The starting design was an antibody Fv modelled against a mostly helical face of an ABM domain-containing protein from Pseudomonadota. All structures and binding effects described here are model predictions, and experiments might show something different.

The target sequence: MPTVQLTGYIDVPENLLNEVLQALPDHVHNTRAEPGCLAFNVTQQTDRPTRFDVTEQFIDRQAFESHQQRVRLSDWGRLTVDVERYYEVTEHPSED

The starting Fv, numbered sequentially along each chain: VH: EVQLVESGGGLVQPGRSLRLSCTASGFTFSSFYMSWVRQAPGKGLEWVAEIRGELNNYHTEYAESVKGRFTISRDDSKSIVYLQMNSLRTEDTALYYCTRDGDFLVFTNNKWKEDGPVWGKGTTVTVSS VL: DIQMTQSPSSVSASVGDRVTITCRASQSVYGYLNWYQQKPGKAPKLLIYAAKKLQSGVPSRFSGSGSGTDFTLTISSLQPEDFASYFCQQDVSSPWTFGGGTKVEME

Structure prediction before any mutation:
């Protein structure tokens, strides 16, 4: 099954920045604990503190789609529903 | 293309049973939450039931108005959602829609793109003496 | 359950008019609010999701605003094809609930 990789960034409004920073560690921890999560990184840019780089890797489409379902219903999802996301999703062959 | 096609509606007497089917195509069916939503003649929309995906152990939820009488289920190998409706009442008369729930990145037409909730055309259930 | 109260129940309007429809939730739905258009005998068509995001293929004259409990759908310049019923819906928690609808009619 091909792995699924997401790369890109989010632009957090300044009025949400502190709340996002406070919620981020739990969001990362919870995502890394999901079945099929291979990698998950959210990194604040140093020269643009409202922009966060995002990289994600999941074992297959089902794991990535299930991740999105969980996030939507999470505290992170509620906080960030209006945050603009600029993502690219690709699939890569994996060793069986 | 993403499609949801409902079937199994008809005219039935109160107290009887009916089973609706919804055949899905164009997406990875087993990942998605699916629901039934109904609309009585001249009335608004009412959510009826939800069934979650394989990784959620197919968890189900029901509206109070149908709890204990209706059962939602799915067969991921056939990409079908079912609604078993028992002990039907006249107030169950409605157009029943199948929905793919949520908005997120979906693999469609060899691309990942954002897609919202999807609705079928509906199937009519009439419960009358 | 989260009650969705939609107003007005109907609007008489002419082509070119600005039409505003409101939806109030009985408790916070954050930004998890969708707007649908429905014509007689047809399935609902998604217009706006996440309160403010325009669904692909929907004209830019449609816009959504609000968060928490109070939401607005705006049609900036009504077109002949926009005479229809409109519904809000929360999808933050089950049971997912819908507004009672607003019928937009030709004056």
């Amino acid at each position: 099954m091909p792995t699924v990789q997401l790369t890109g960034y989010i632009d957090v409004p300044e009025n949400l920045l502190n709340e996002v920073l406070q919620a981020l560690p739990d969001h990362v921890h919870n995502t890394r604990a999901e079945p099929g999560c291979l990698a998950f990184n959210v990194t604040q840019q140093t020269d643009r503190p409202t922009r966060f780089d995002v990289t994600e890797q999941f074992i297959d489409r089902q794991a990535f789609e299930s991740h999105q379902q969980r996030v939507r219903l999470s505290d992170w999802g509620r906080l960030t529903v209006d945050v603009e996301r600029y993502y690219e999703v690709t699939e890569h062959p994996s060793e069986d | 293309e993403v499609q949801l096609v409902e079937s199994g509606g008809g005219l039935v007497q109160p107290g009887r049973s009916l089973r609706l089917s919804c055949t899905a195509s164009g997406f990875t069916f087993s990942s998605f939450y699916m629901s039934w939503v109904r609309q009585a003649p001249g009335k608004g929309l009412e959510w009826v039931a939800e069934i979650r995906g394989e990784l959620n152990n197919y968890h189900t939820e029901y509206a109070e108005s149908v709890k204990g009488r209706f059962t939602i289920s799915r067969d991921d190998s056939k990409s079908i959602v079912y609604l078993q409706m028992n002990s039907l009442r006249t107030e169950d008369t409605a157009l029943y829609y199948c929905t793919r729930d949520g908005d997120f990145l979906v693999f469609t037409n060899n691309k990942w793109k954002e897609d919202g909730p999807v609705w079928g055309k509906g199937t009519t259930v009439t419960v009358s003496s | 359950d989260i009650q969705m109260t939609q107003s007005p129940s109907s609007v008489s309007a002419s082509v070119g008019d600005r039409v505003t429809i409101t939806c109030r939730a009985s408790q916070s739905v954050y930004g998890y609010l969708n707007w649908y258009q429905q014509k007689p005998g047809k399935a609902p068509k998604l217009l706006i999701y996440a309160a403010k995001k325009l669904q692909s293929g929907v004209p830019s004259r449609f816009s959504g605003s609000g968060s928490g409990t109070d939401f607005t759908l705006t049609i900036s310049s009504l077109q002949p094809e926009d005479f229809a019923s409109y519904f809000c819906q929360q999808d933050v928690s089950s049971p997912w609930t819908f507004g009672g609808g607003t019928k937009v009619e030709m004056e």

The heavy chain covered the target's helix from Arg61 to Arg72. Its third binding loop, CDR-H3, set Leu105 and Trp112 against target Phe64, with the tryptophan also reaching nearby strands. Farther along, light-chain Tyr32 lay against target Arg72, Arg78 and Val81. Both chains met at target Arg72, which formed salt bridges with heavy-chain Asp103 and light-chain Asp91. This design served as the initial running best.

The first mutant combined the light-chain swaps Y32F and D91F. Tyr32 had hydrogen-bonded to the target backbone at Arg72, Gly77 and Arg78, while Asp91 held Arg72 through its charge and its backbone. By the model, the mutant was far less likely to bind. No reliable pose emerged, but losing both a hydroxyl and a carboxylate plausibly left this polar patch short of partners.

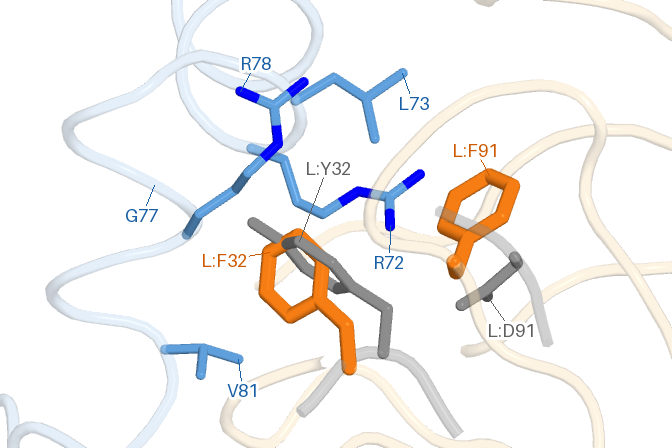
Light-chain Y32F and D91F near target Arg72, Gly77 and Arg78, with old side chains in gray, new ones in orange and target residues in blue. These views use one predicted model apiece and draw its polar contacts as dashes; the text follows the consensus of the predictions, so the two can differ.

Light-chain Y32F was next paired with heavy-chain L55A, which shortened a CDR-H2 leucine resting on target Gln62 and Ser66. Predicted binding became less likely. The alanine only grazed Ser66, and the phenylalanine lay against target Arg72, Leu73 and Arg78 without the tyrosine's hydrogen bonds. Either loss could have been responsible.

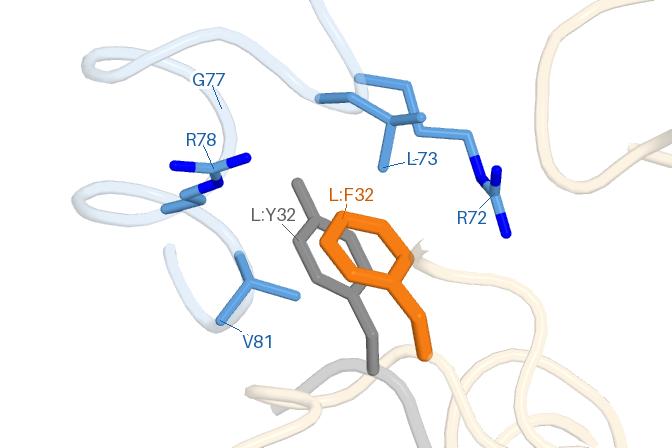
Light-chain Y32F among target Arg72, Leu73, Gly77, Arg78 and Val81.

Heavy-chain S31Y and light-chain Y30I altered the first loop of each chain. The serine had hydrogen-bonded to target Glu65, and the tyrosine had leaned on target Arg78. The model rated this pair far less likely to bind and could not place it with confidence. Crowding at the serine's site and loss of the ring beside Arg78 were both possible causes.

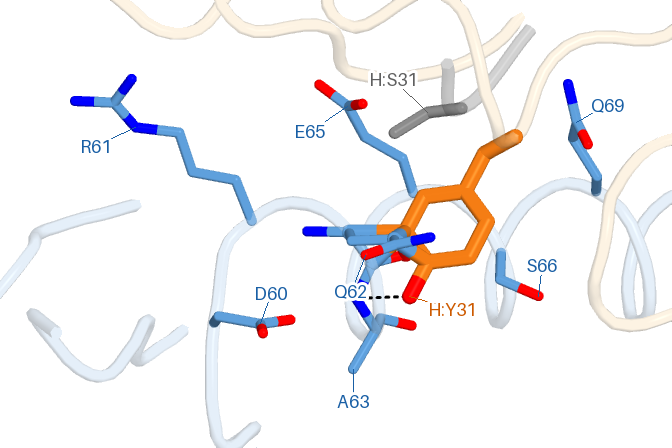
Heavy-chain S31Y beside target Gln62, Glu65, Ser66 and Gln69.

Heavy-chain L105F enlarged a CDR-H3 residue that touched target Phe64 and hydrogen-bonded through its backbone to target Gln68. The computed chance of binding stayed about the same. The ring kept those contacts and reached target Tyr87 and Val89, but heavy-chain Asp103 lost its salt bridge, perhaps offsetting the extra packing. The swap was not kept.

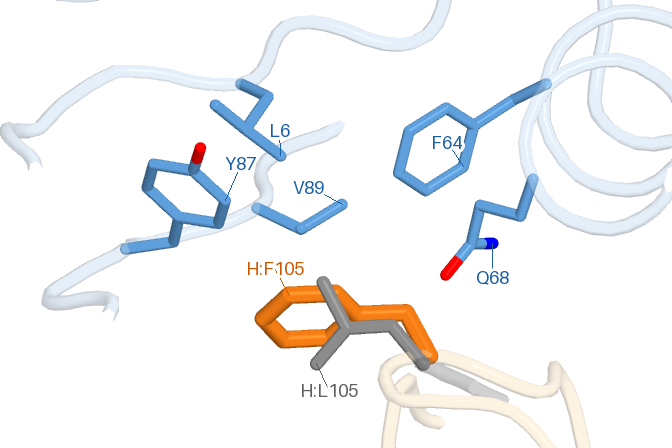
Heavy-chain L105F with target Phe64, Gln68, Tyr87 and Val89.

Heavy-chain F104Y added a hydroxyl to a ring lying on target Gln68 and Gln69, while light-chain K53V removed a positive charge near target Arg85. Together they made binding far less likely in the model. With no trustworthy pose, the cause remained unclear. Easing charge repulsion sounds helpful, but any such benefit failed to show in this pairing.

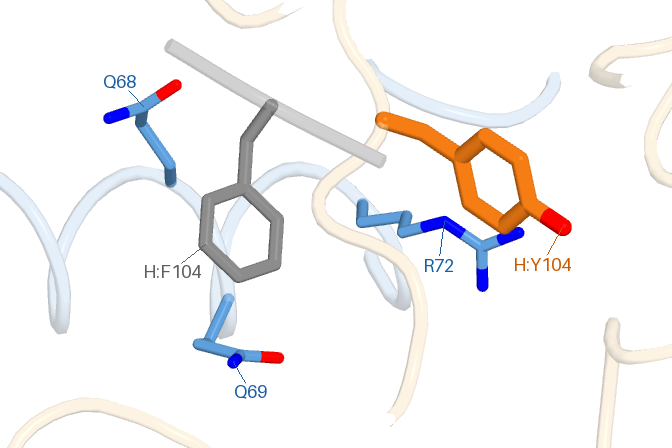
Heavy-chain F104Y, overlaid on the earlier pose, near target Gln68, Gln69 and Arg72.

The heavy-chain swaps Y33I and G102D replaced a tyrosine resting on target Gln69 and a glycine skimming target Arg72. This mutant came out far less likely to bind, and the model found no convincing placement. Isoleucine may have been a poor substitute for the flat ring, or the loop may have needed glycine's small size and flexibility.

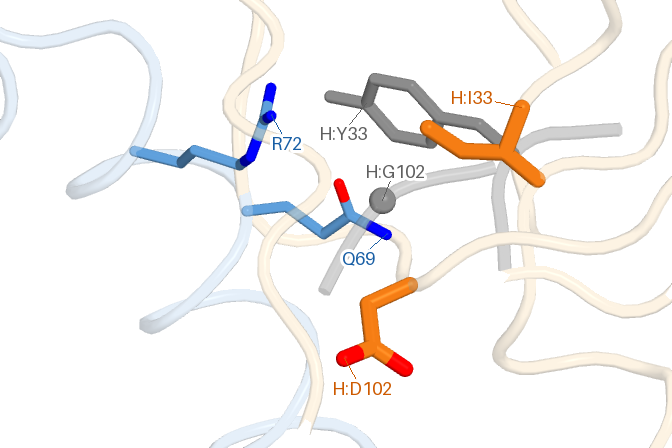
Heavy-chain Y33I and G102D, superimposed on the earlier pose, beside target Gln69 and Arg72.

Light-chain G31V put a branched side chain where glycine had only brushed target Val81. The prediction shifted to less likely to bind. The two valines did pack together, but heavy-chain Trp112 lost its packing against target Glu91. Added bulk at one end of the interface may have disturbed the fit at the other.

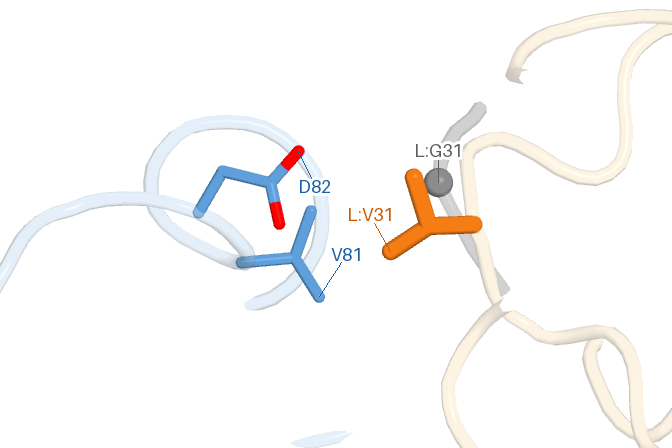
Light-chain G31V next to target Val81 and Asp82.

Heavy-chain S31E replaced the serine bonded to target Glu65 with a glutamate. Binding was less likely by the model. The new residue hydrogen-bonded to target Gln62 and, through its backbone, Gln69, while heavy-chain Glu54 lost its own bond to Gln62. Repulsion from Glu65 was a reasonable explanation, although size may also have mattered, given the earlier tyrosine mutant.

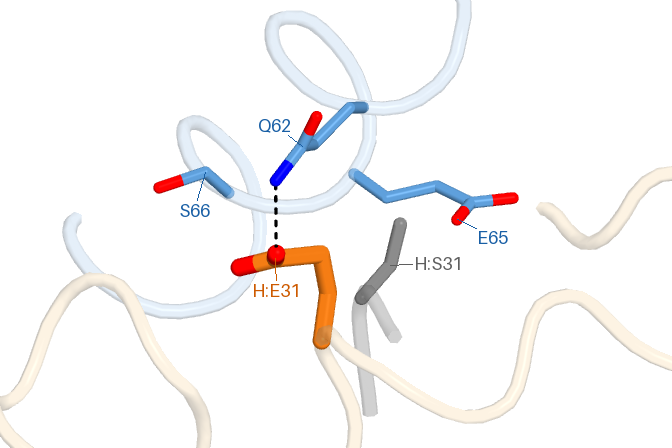
Heavy-chain S31E with target Gln62, Glu65 and Ser66.

Heavy-chain L55I came with light-chain A50W. The leucine had contacted target Gln62 and Ser66, and the alanine sat just within reach of target Val81 and Asp82. The modelled likelihood of binding hardly moved, and neither swap was retained. The isoleucine met target Pro35 and the tryptophan met target Arg72, but heavy-chain Glu54 lost its hydrogen bond and Asp103 its salt bridge. Gains and losses apparently balanced.

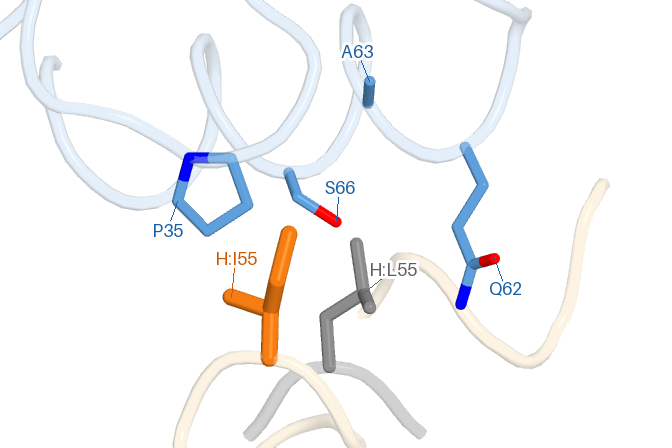
Heavy-chain L55I among target Pro35, Gln62, Ala63 and Ser66.

Heavy-chain T28K changed a threonine at the fringe of target Arg61 and Glu65, and light-chain Y32V removed the ring lying against target Arg72, Arg78 and Val81. The model judged binding far less likely and offered no dependable pose. Losing the well-connected tyrosine seemed the likelier cause, though the lysine could have contributed.

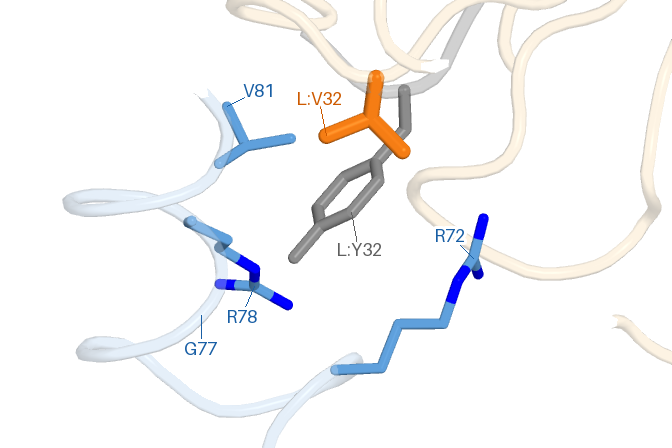
Light-chain Y32V, overlaid on the earlier pose, with target Arg72, Gly77, Arg78 and Val81.

Light-chain Y32E made that same tyrosine an acid, while heavy-chain F104T took away the ring on target Gln68 and Gln69. The result was far less likely to bind in the prediction, with its placement uncertain. Nearby target arginines might seem to invite a glutamate, but any attraction apparently could not make up for the lost aromatic contacts.

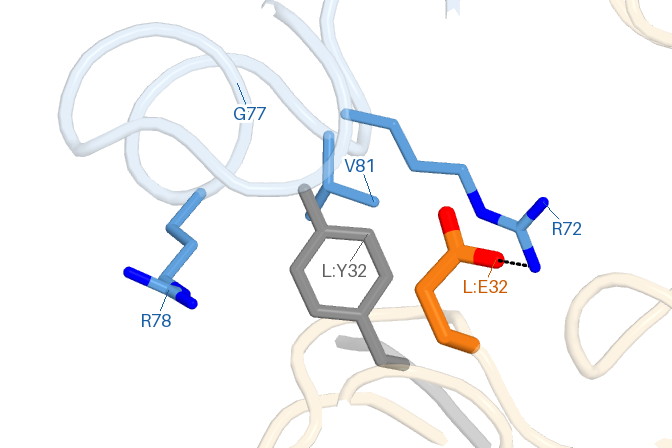
Light-chain Y32E near target Arg72, Gly77, Arg78 and Val81.

Heavy-chain D103N and F107G both fell in CDR-H3. The aspartate had formed a salt bridge with target Arg72, and the phenylalanine had rested on target Arg61. This mutant was more likely to bind by the model and became the running best, carrying both swaps forward.

Heavy-chain Asn103 nestled against target Gln68 and Gln69, hydrogen-bonding to the Gln69 side chain and to the backbone of Glu65 and Gln69. The backbone of heavy-chain Gly107 bonded to target Arg61 and Glu65. Heavy-chain Tyr33 also gained contacts with target Gln69 and Leu73, although light-chain Lys52 lost its salt bridge to target Asp82. Asparagine's side chain can donate hydrogen bonds where aspartate's cannot, and glycine may have let the loop approach the helix more closely. Neither swap was tested alone, so the credit belonged to the pair.

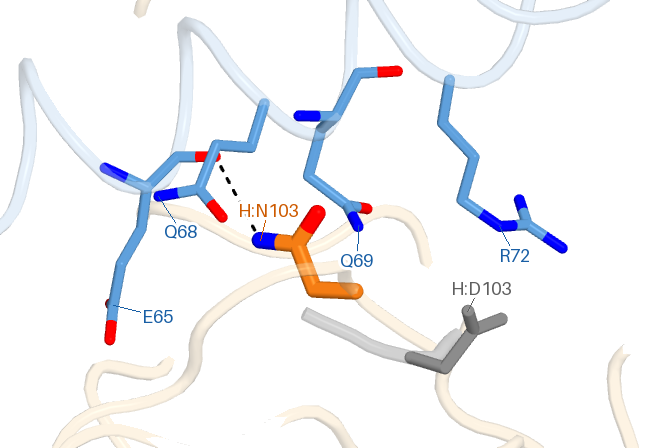
Heavy-chain D103N beside target Glu65, Gln68, Gln69 and Arg72.

Heavy-chain L105F was then tried in this altered loop, where the leucine still contacted target Phe64 and Gln68. This time the model found it far less likely to bind and gave no reliable pose. The reseated loop may have had no room left for a larger ring. A swap tolerated in one background can be costly in another.

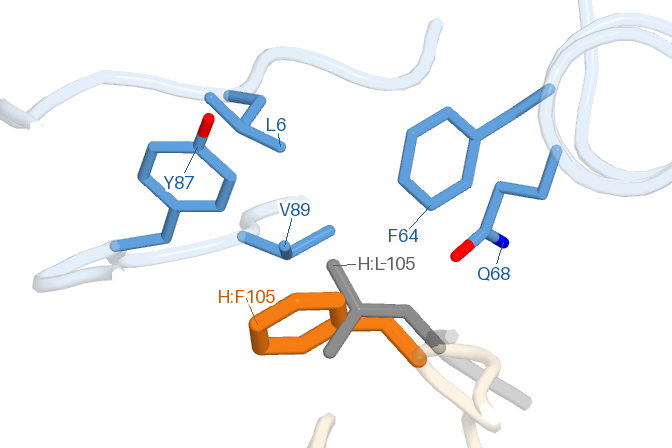
Heavy-chain L105F among target Leu6, Phe64, Gln68, Tyr87 and Val89.

Heavy-chain Y33L and N103G changed two partners of target Gln69, the tyrosine that also touched Leu73 and the asparagine that bonded to the helix backbone. Modelled binding became far less likely. No pose was firm enough to interpret, but disturbing both may have undone the network around Gln69.

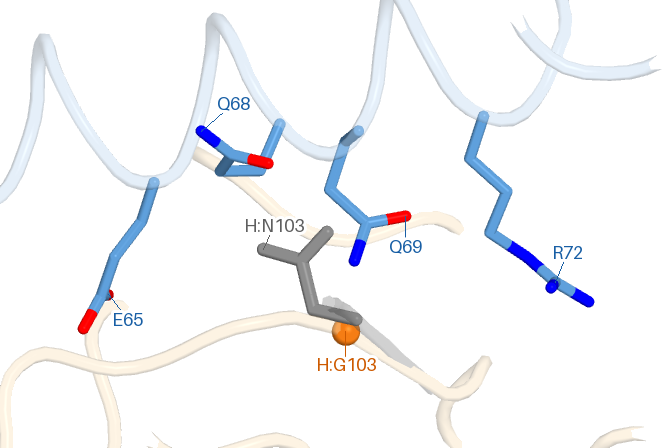
Heavy-chain N103G with target Glu65, Gln68, Gln69 and Arg72.

Heavy-chain Y33H alone put a smaller, more polar ring in place of the tyrosine spanning target Gln69 and Leu73. The mutant was predicted to be less likely to bind. Histidine preserved the packing and backbone hydrogen bond at Gln69 but no longer touched Leu73, suggesting that the tyrosine's reach mattered.

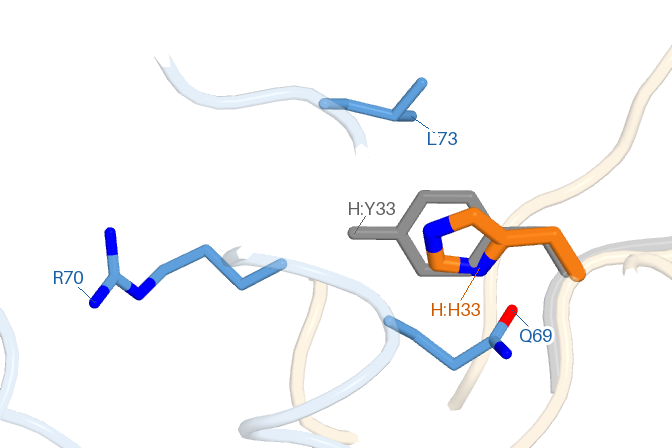
Heavy-chain Y33H near target Gln69, Arg70 and Leu73.

Light-chain Y32D replaced the tyrosine that, in the running best, bonded to the target backbone at Arg72 and Gly77 and lay against Arg72, Arg78 and Val81. That single swap left the design far less likely to bind by the model, without a credible pose. A short acid probably could supply neither the ring's broad surface nor its hydroxyl donor, consistent with the earlier paired swaps at this position.

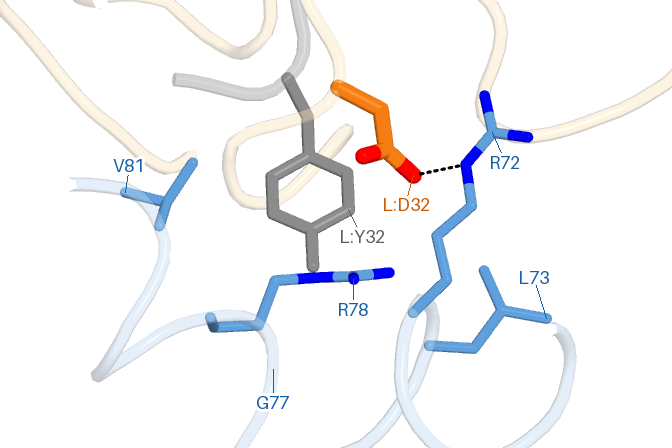
Light-chain Y32D among target Arg72, Leu73, Gly77, Arg78 and Val81.

Heavy-chain D101Y replaced a CDR-H3 aspartate that formed a salt bridge with target Arg72 in the running best. The model rated the mutant more likely to bind, and the swap was kept. The tyrosine settled against target Leu73, while light-chain Asp91 regained a backbone hydrogen bond to Arg72. Because that arginine still had an acidic partner, covering the hydrophobic leucine was plausibly worth more than another salt bridge.

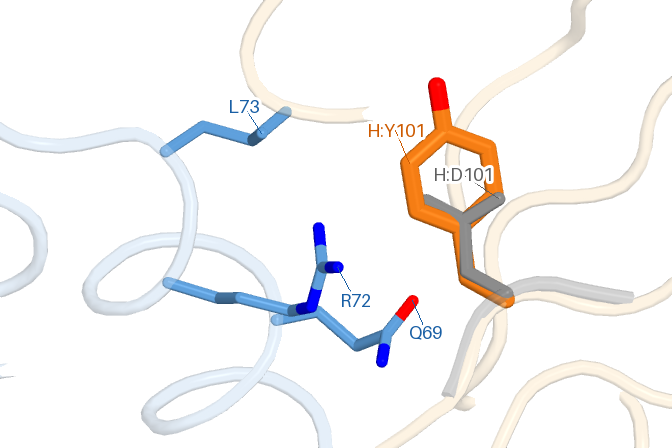
Heavy-chain D101Y beside target Gln69, Arg72 and Leu73.

The best design overall carried heavy-chain D101Y, D103N and F107G with an unchanged light chain. By the model it was far more likely to bind than the start, and its interface was predicted with confidence.

Its sequence: VH: EVQLVESGGGLVQPGRSLRLSCTASGFTFSSFYMSWVRQAPGKGLEWVAEIRGELNNYHTEYAESVKGRFTISRDDSKSIVYLQMNSLRTEDTALYYCTRYGNFLVGTNNKWKEDGPVWGKGTTVTVSS VL: DIQMTQSPSSVSASVGDRVTITCRASQSVYGYLNWYQQKPGKAPKLLIYAAKKLQSGVPSRFSGSGSGTDFTLTISSLQPEDFASYFCQQDVSSPWTFGGGTKVEME

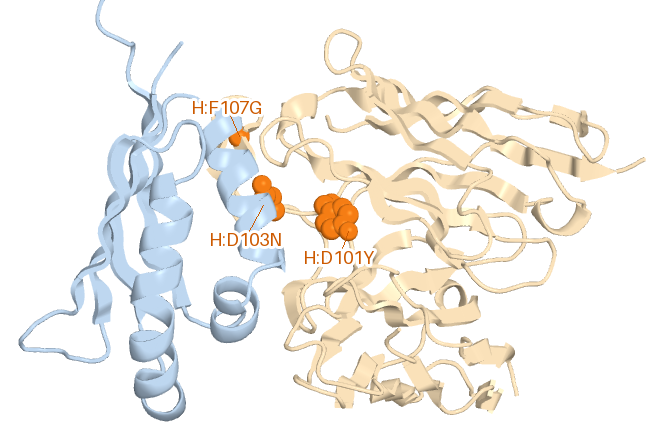
The final complex, with the target in pale blue, the Fv in pale orange and the side chains changed from the start as orange spheres.

For this target, the predictions favored a binder that hydrogen-bonded closely along the helix from Arg61 to Gln69 and covered Leu73 with aromatic rings. On the heavy chain, that meant a neutral amide at 103 together with glycine at 107, tyrosines at 33 and 101, and a small polar serine at 31 facing target Glu65. Heavy-chain Leu105 and Trp112 covered target Phe64, though the tryptophan was never varied. On the light chain, the favored design kept Tyr32 for both packing and hydrogen bonds, and Asp91 as the charged partner of target Arg72.

The predictions argued against replacing light-chain Tyr32, shrinking heavy-chain Tyr33, placing an acid at heavy-chain 31, or adding bulk at light-chain 31 or, in the altered loop, heavy-chain 105. Salt bridges alone were a poor guide, since both steps that improved predicted binding gave one up at target Arg72 while gaining hydrogen bonds or packing.